# Editing a nanobody against TusB

The target is TusB, a sulfurtransferase complex subunit from an unclassified Neptuniibacter; the sequence may represent one domain of the protein.

Target sequence: MILHLLNKSHNNTQLLNRMLASVKEKDTVLVIEDGVYAALSANASLFSDLPESCKLFALEPDVSARGITDKLSTRFTLATDEQFVELSCKMNKVVSWF

Starting nanobody: QVQLVESGGGLVQAGGSLRLSCAASRRLSSLYAVAWFRQAPGKEREFVAKINIRSGSTTYGDSVKGRFTISRDNAEYLVYLQMDSLKPEDTAVYYCAAFAWYPVSDPGELYHYWGQGTQVTVSS

In silico complex, binder last:
Amino acid sequence: MILHLLNKSHNNTQLLNRMLASVKEKDTVLVIEDGVYAALSANASLFSDLPESCKLFALEPDVSARGITDKLSTRFTLATDEQFVELSCKMNKVVSWF
Amino acid sequence: QVQLVESGGGLVQAGGSLRLSCAASRRLSSLYAVAWFRQAPGKEREFVAKINIRSGSTTYGDSVKGRFTISRDNAEYLVYLQMDSLKPEDTAVYYCAAFAWYPVSDPGELYHYWGQGTQVTVSS
Repeated sequence: MILHLLNKSHNNTQLLNRMLASVKEKDTVLVIEDGVYAALSANASLFSDLPESCKLFALEPDVSARGITDKLSTRFTLATDEQFVELSCKMNKVVSWF
Repeated sequence: QVQLVESGGGLVQAGGSLRLSCAASRRLSSLYAVAWFRQAPGKEREFVAKINIRSGSTTYGDSVKGRFTISRDNAEYLVYLQMDSLKPEDTAVYYCAAFAWYPVSDPGELYHYWGQGTQVTVSS
């Protein structure tokens, strides 16, 4: 089980596609910083092929700072900083798509 | 490797203040974030505060918001936790944690490191 961190927006399509190709069953994706834009409802189709067992999170402080809280896809759950740390401890590995 | 050393803990009366320091063995600019956690005996570890190193943005746990302030020094090796209006419920061992980014592989890896903790005791 791997925690995948993404800090670039969906406009970096090469980076996003490399991450998506690497995500396996029971992995978790957490979008942070500018990566939270990938969690917008307009971008929901980008994640449609991921395994159903994958969890998708957006870091709440980064979402709030960008003013997009009301525009997120229902595929994504907001995560607190405490939940970010809990995920990083529970997962076998944390990888950064930066 | 990142080594973290907490200092500044001690005994304080309720309503008082303390400032904790977390000294990192590397420049803070090489880290993604630094956070404070606390753990009282028999309880789960609780998030206290986090600072994102690049953005400077801060977040706080609900139980300490408005009373505690996380900051960093200009010399780039220290992170502080200013604790004001202390309560007996704040009694705990306080831990510093750092999140370091390592671009050794593709994709890169993120590791977390913990200090050994410093005791804060708030008497009534």

The site on TusB includes a helical face bearing D81, E82, F84, V85, S88 and C89, and a strand running from K93 to W97. Target R18 and the loop residues I32, E33 and F98 also take part.

All structures and changes in binding here come from computation, and none has been checked by experiment. Each trial edits the incumbent, meaning the best nanobody so far. Numbering is sequential along each chain and follows no antibody scheme.

## Trial 1

Q: What does G108S in CDR3 do?

A: It brings a large predicted loss. The glycine hydrogen-bonds to target S96 backbone to backbone, whereas the serine variant cannot be placed reliably. A side chain may disturb this close pairing.

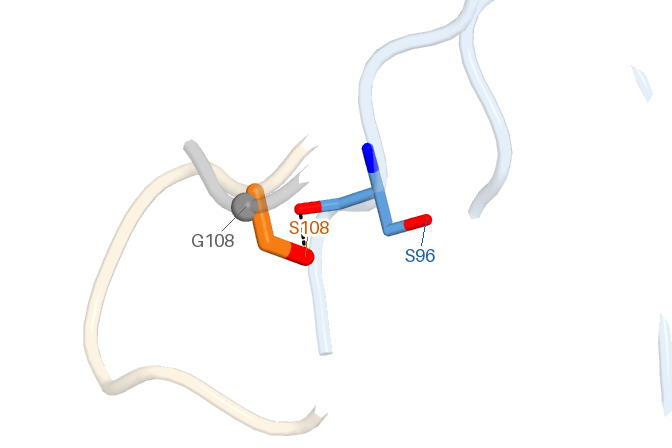
G108S beside target S96, with the old residue gray, the new side chain orange and the target blue. In every panel, a dashed line is a polar contact in that particular model; the text follows the consensus of the predictions, so the two can differ.

## Trial 2

Q: How does the neighboring edit P107L fare?

A: The variant is a far poorer predicted binder. Proline rests against target V95 and W97, and its ring probably holds the loop in shape. With leucine, no dependable pose emerges.

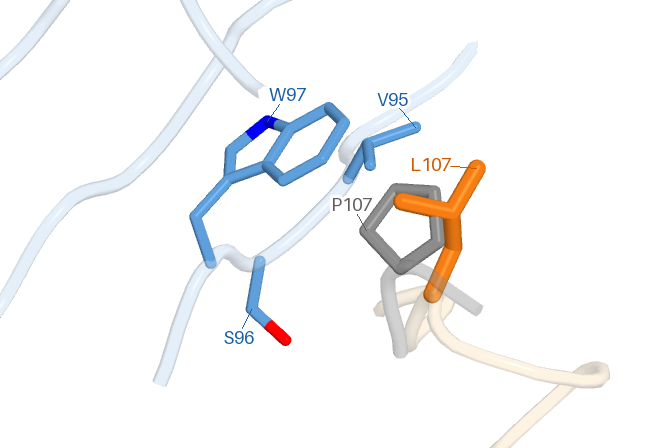
P107L with target V95, S96 and W97.

## Trial 3

Q: What follows from D106N in CDR3?

A: It is expected to reduce affinity. Aspartate forms a salt bridge with target R18. Asparagine's contacts are uncertain, but its similar shape suggests that the missing charge matters.

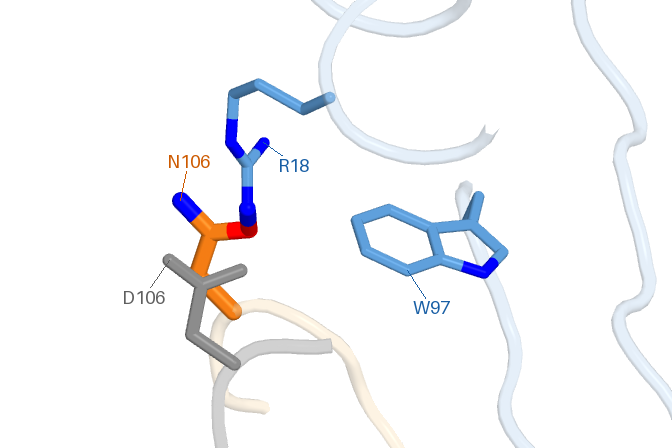
D106N with target R18 and W97.

## Trial 4

Q: What about an aromatic ring there, D106Y?

A: The predicted loss is large. Tyrosine also lacks the charge that pairs with target R18, and its bulk may add a penalty, though the model is too uncertain to show this.

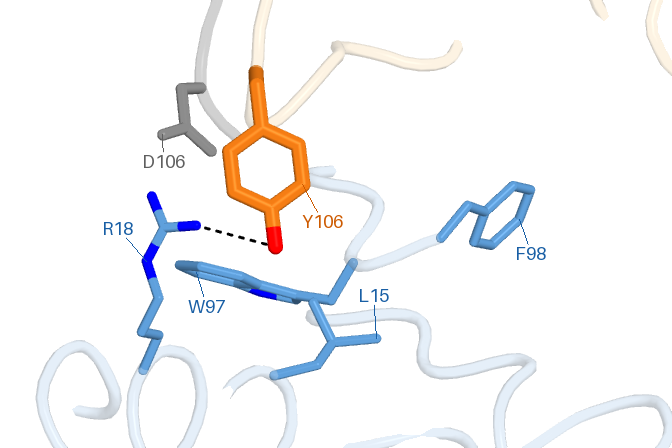
D106Y with target L15, R18, W97 and F98.

## Trial 5

Q: How does K50R in CDR2 compare with the incumbent?

A: It makes a much poorer predicted binder. Lysine lies against target D81 and forms a salt bridge with it. Arginine keeps the charge yet yields no trustworthy pose, so its broad, polar tip may fit badly.

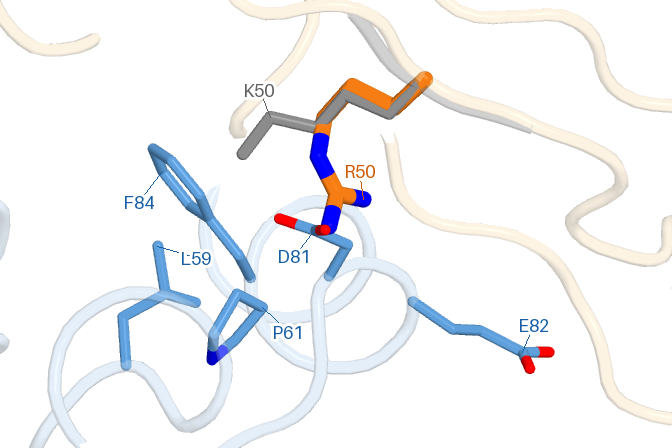
K50R overlaid on the earlier design's pose, with target L59, P61, D81, E82 and F84.

## Trial 6

Q: What happens with the hydrophobic CDR3 edit G108L?

A: Affinity is expected to fall sharply. Glycine's backbone pairing with target S96 gives way to an uncertain pose, perhaps because leucine restricts how the loop bends.

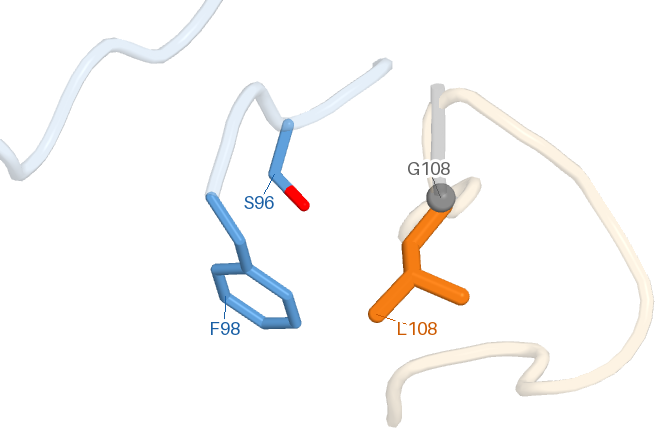
G108L with target S96 and F98.

## Trial 7

Q: What comes of exchanging rings in CDR3 with P107H?

A: The result is a predicted loss. Histidine's position is unresolved, but it is more polar than proline and lacks its backbone constraint, so it probably fits target V95 and W97 less well.

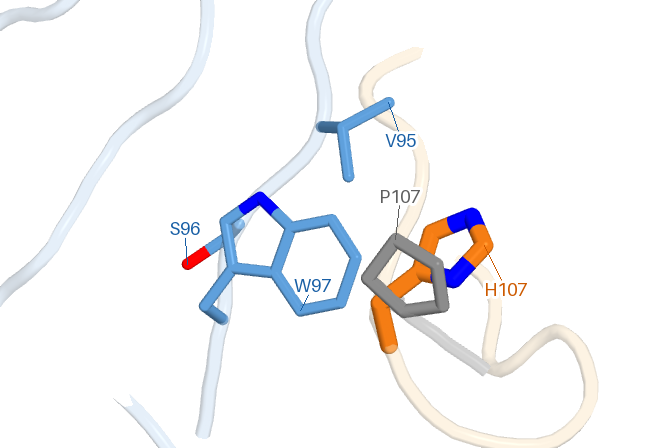
P107H with target V95, S96 and W97.

## Trial 8

Q: And an amide at that position, P107N?

A: This is expected to reduce affinity greatly. No convincing arrangement replaces proline's contact with target V95 and W97. Since leucine and histidine also lose, proline's particular shape seems important.

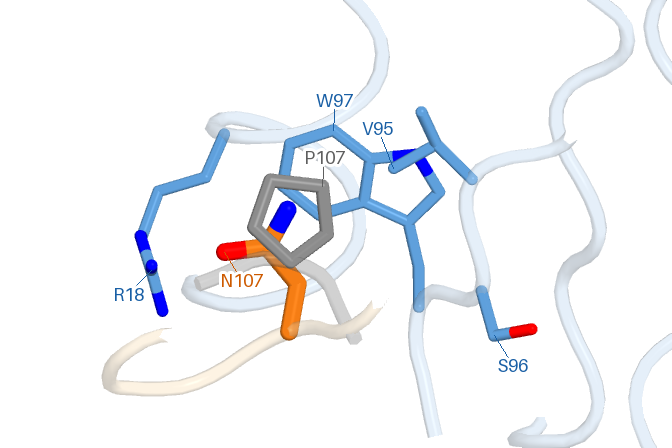
P107N with target R18, V95, S96 and W97.

## Trial 9

Q: What is the effect of G108V in CDR3?

A: It gives a large predicted loss. Valine branches next to the backbone and may hinder the geometry that lets glycine pair with target S96. The variant's own contacts cannot be assigned with confidence.

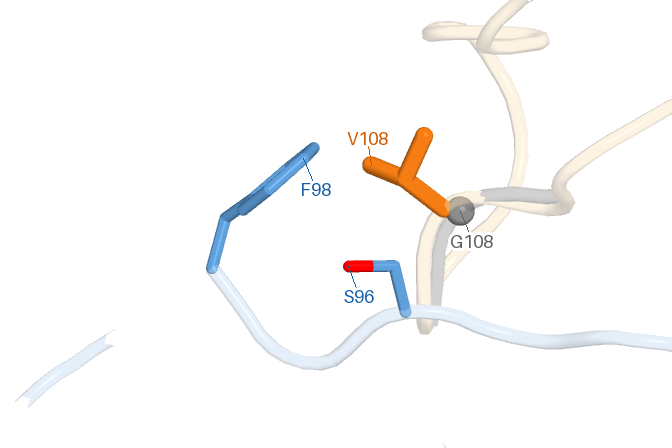
G108V with target S96 and F98.

## Trial 10

Q: How does F99Y, early in CDR3, turn out?

A: It is a far poorer predicted binder. Phenylalanine makes a nonpolar contact with target V85, while the tyrosine variant has no settled pose. Its hydroxyl may land where it lacks a partner.

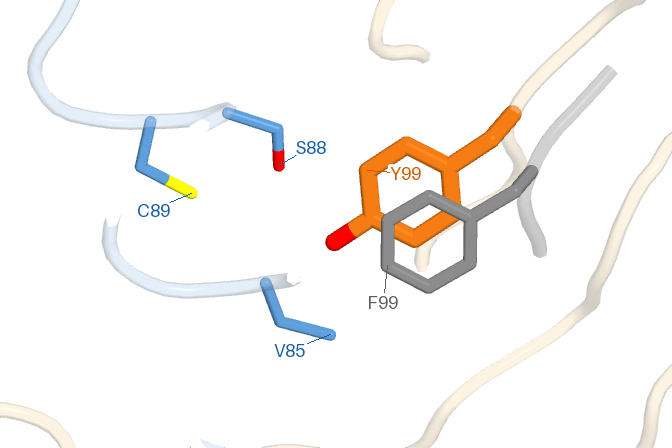
F99Y with target V85, S88 and C89.

## Trial 11

Q: What does the charge reversal E109R in CDR3 do?

A: A steep drop in affinity is predicted. Glutamate lies along target K93 in a salt bridge. Arginine would probably repel that lysine, although its placement is unreliable.

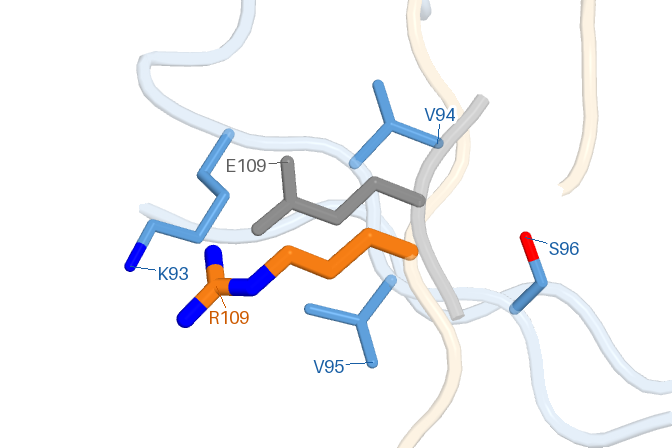
E109R with target K93, V94, V95 and S96.

## Trial 12

Q: What happens with F99W in CDR3?

A: It brings a predicted gain and becomes the incumbent. Tryptophan keeps phenylalanine's contact with target V85, reaches target F84 and hydrogen-bonds to target S88. The indole seems to offer both a wider nonpolar surface and a polar group better placed than tyrosine's.

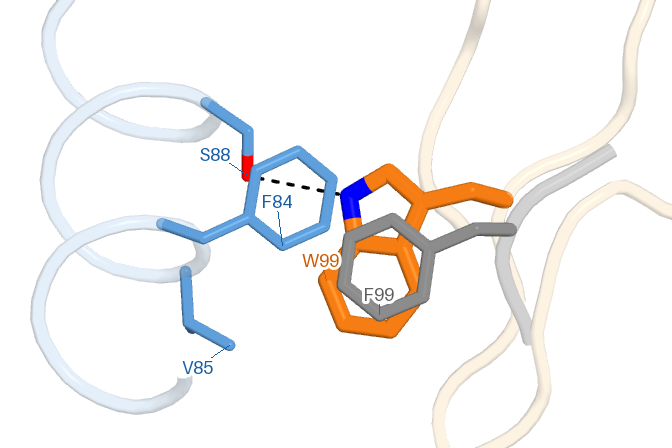
F99W with target F84, V85 and S88.

## Trial 13

Q: With F99W in place, how does K50L in CDR2 fare?

A: It is expected to enhance affinity and is carried forward. Leucine gives up the salt bridge to target D81 but still touches that residue and now meets target V85, suggesting that nonpolar packing is worth more here than charge.

Changes elsewhere may contribute. Binder R54 gains a salt bridge with target E33, and binder L110 reaches target F84. Binder Y32, F37 and F47 lose contact with target F98, V85 and D81, respectively.

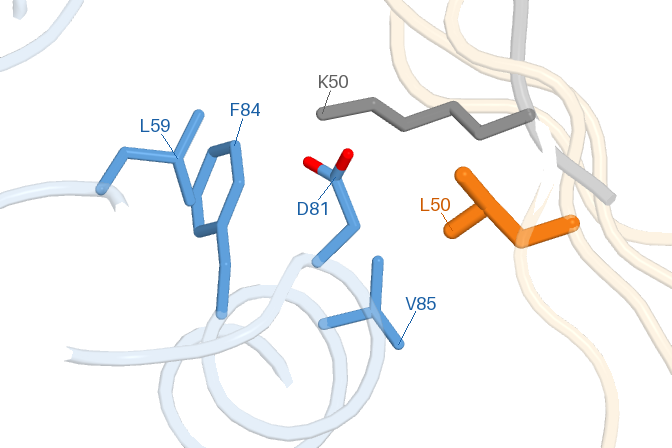
K50L with target L59, D81, F84 and V85.

## Trial 14

Q: What follows from L110D in CDR3?

A: The variant is a much poorer predicted binder. Leucine nestles against target F84 and V94 and pairs with the latter's backbone. Aspartate holds no lasting contact, probably because its charge is ill suited to this nonpolar patch.

The pose shifts, separating binder Y32, D106 and P107 from target I32, R18 and W97, respectively. New contacts, including binder Y111 with target V94, apparently do not compensate.

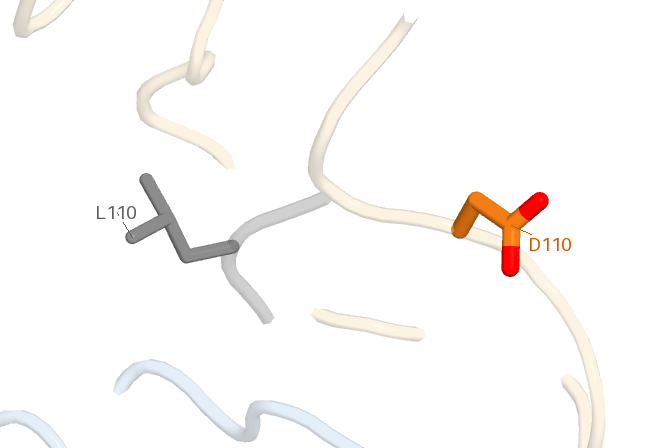
L110D, with the earlier binder overlaid on the variant's pose.

## Trial 15

Q: What about removing that side chain with L110G?

A: The predicted loss is again large. Glycine retains none of leucine's contacts, and the nanobody moves. Binder Y111 meets target V94, but binder Y32 leaves target I32, D106 loses its bridge to target R18, and G108 loses its backbone pairing with target S96. Because this edit adds no charge, leucine itself appears to anchor the loop.

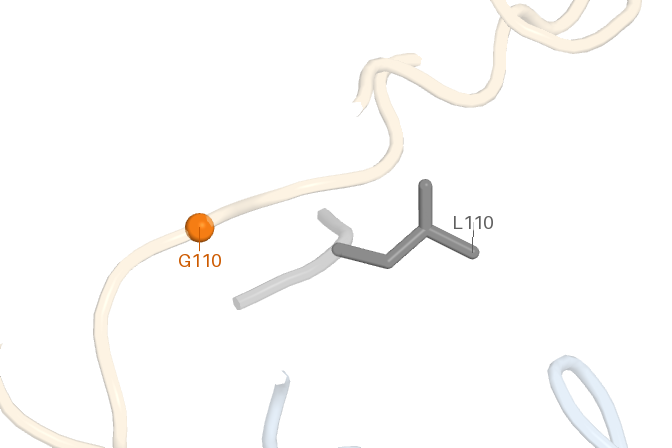
L110G, with the earlier binder overlaid on the variant's pose.

## Trial 16

Q: How does G108Y in CDR3 compare with the incumbent?

A: It is expected to reduce affinity. Tyrosine preserves the backbone pairing with target S96 and touches target F98, while binder S57 gains a hydrogen bond to target D81. Glycine's other hydrogen bond to target S96 disappears, but the contacts do not fully explain the loss. A side chain can evidently fit in this incumbent, so glycine's advantage may lie in backbone freedom.

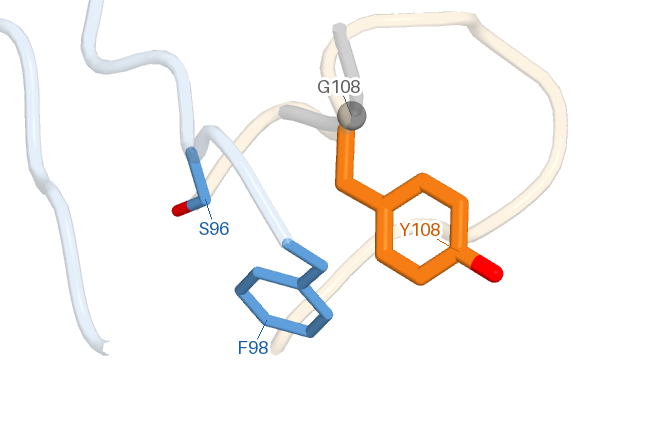
G108Y with target S96 and F98.

## Trial 17

Q: What is the effect of L50F in CDR2?

A: It gives a large predicted gain and becomes the incumbent. Phenylalanine keeps leucine's contacts with target D81 and V85 and adds target F84, probably covering the helix more fully. Binder F37 regains target V85, and binder T59 now touches and hydrogen-bonds to target D81.

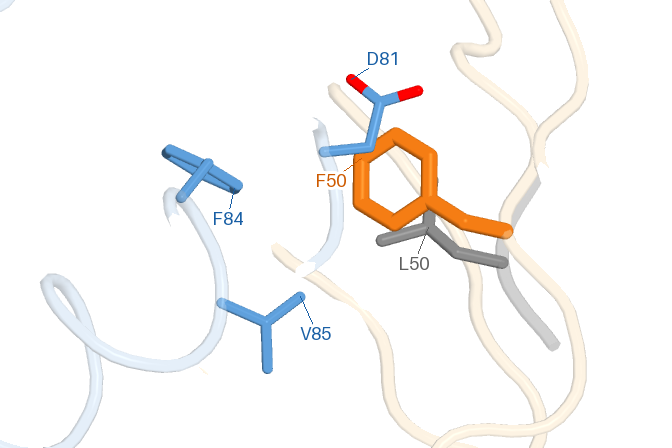
L50F with target D81, F84 and V85.

## The final design

The best design carries F99W and K50F, the latter reached through leucine. It is a far better predicted binder than the start, with a confidently modelled interface.

Final sequence: QVQLVESGGGLVQAGGSLRLSCAASRRLSSLYAVAWFRQAPGKEREFVAFINIRSGSTTYGDSVKGRFTISRDNAEYLVYLQMDSLKPEDTAVYYCAAWAWYPVSDPGELYHYWGQGTQVTVSS

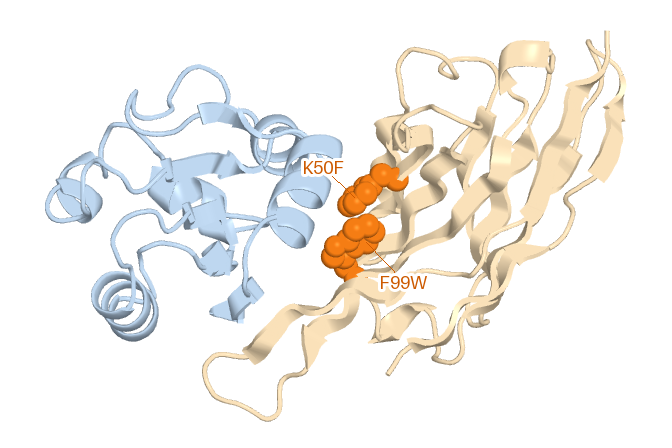
The final complex, with the target pale blue, the binder pale orange and side chains that differ from the start as orange spheres.

## What TusB wants from a binder

On the target helix around F84 and V85, the predictions favor aromatic side chains: phenylalanine at binder position 50, and tryptophan at 99, where it also hydrogen-bonds to target S88. Size alone seems insufficient, since arginine at 50 and tyrosine at 99 both bring large predicted losses.

Along the target strand, they favor keeping binder residues 106 to 110 intact. Acidic D106 and E109 pair with target R18 and K93, P107 fits against target V95 and W97, G108 bonds to the backbone of target S96, and L110 supplies a hydrophobic anchor against target L5, F84 and V94. The predictions argue against neutralizing D106, reversing the charge of E109, replacing the proline or glycine, or trading L110 for an acidic or tiny residue.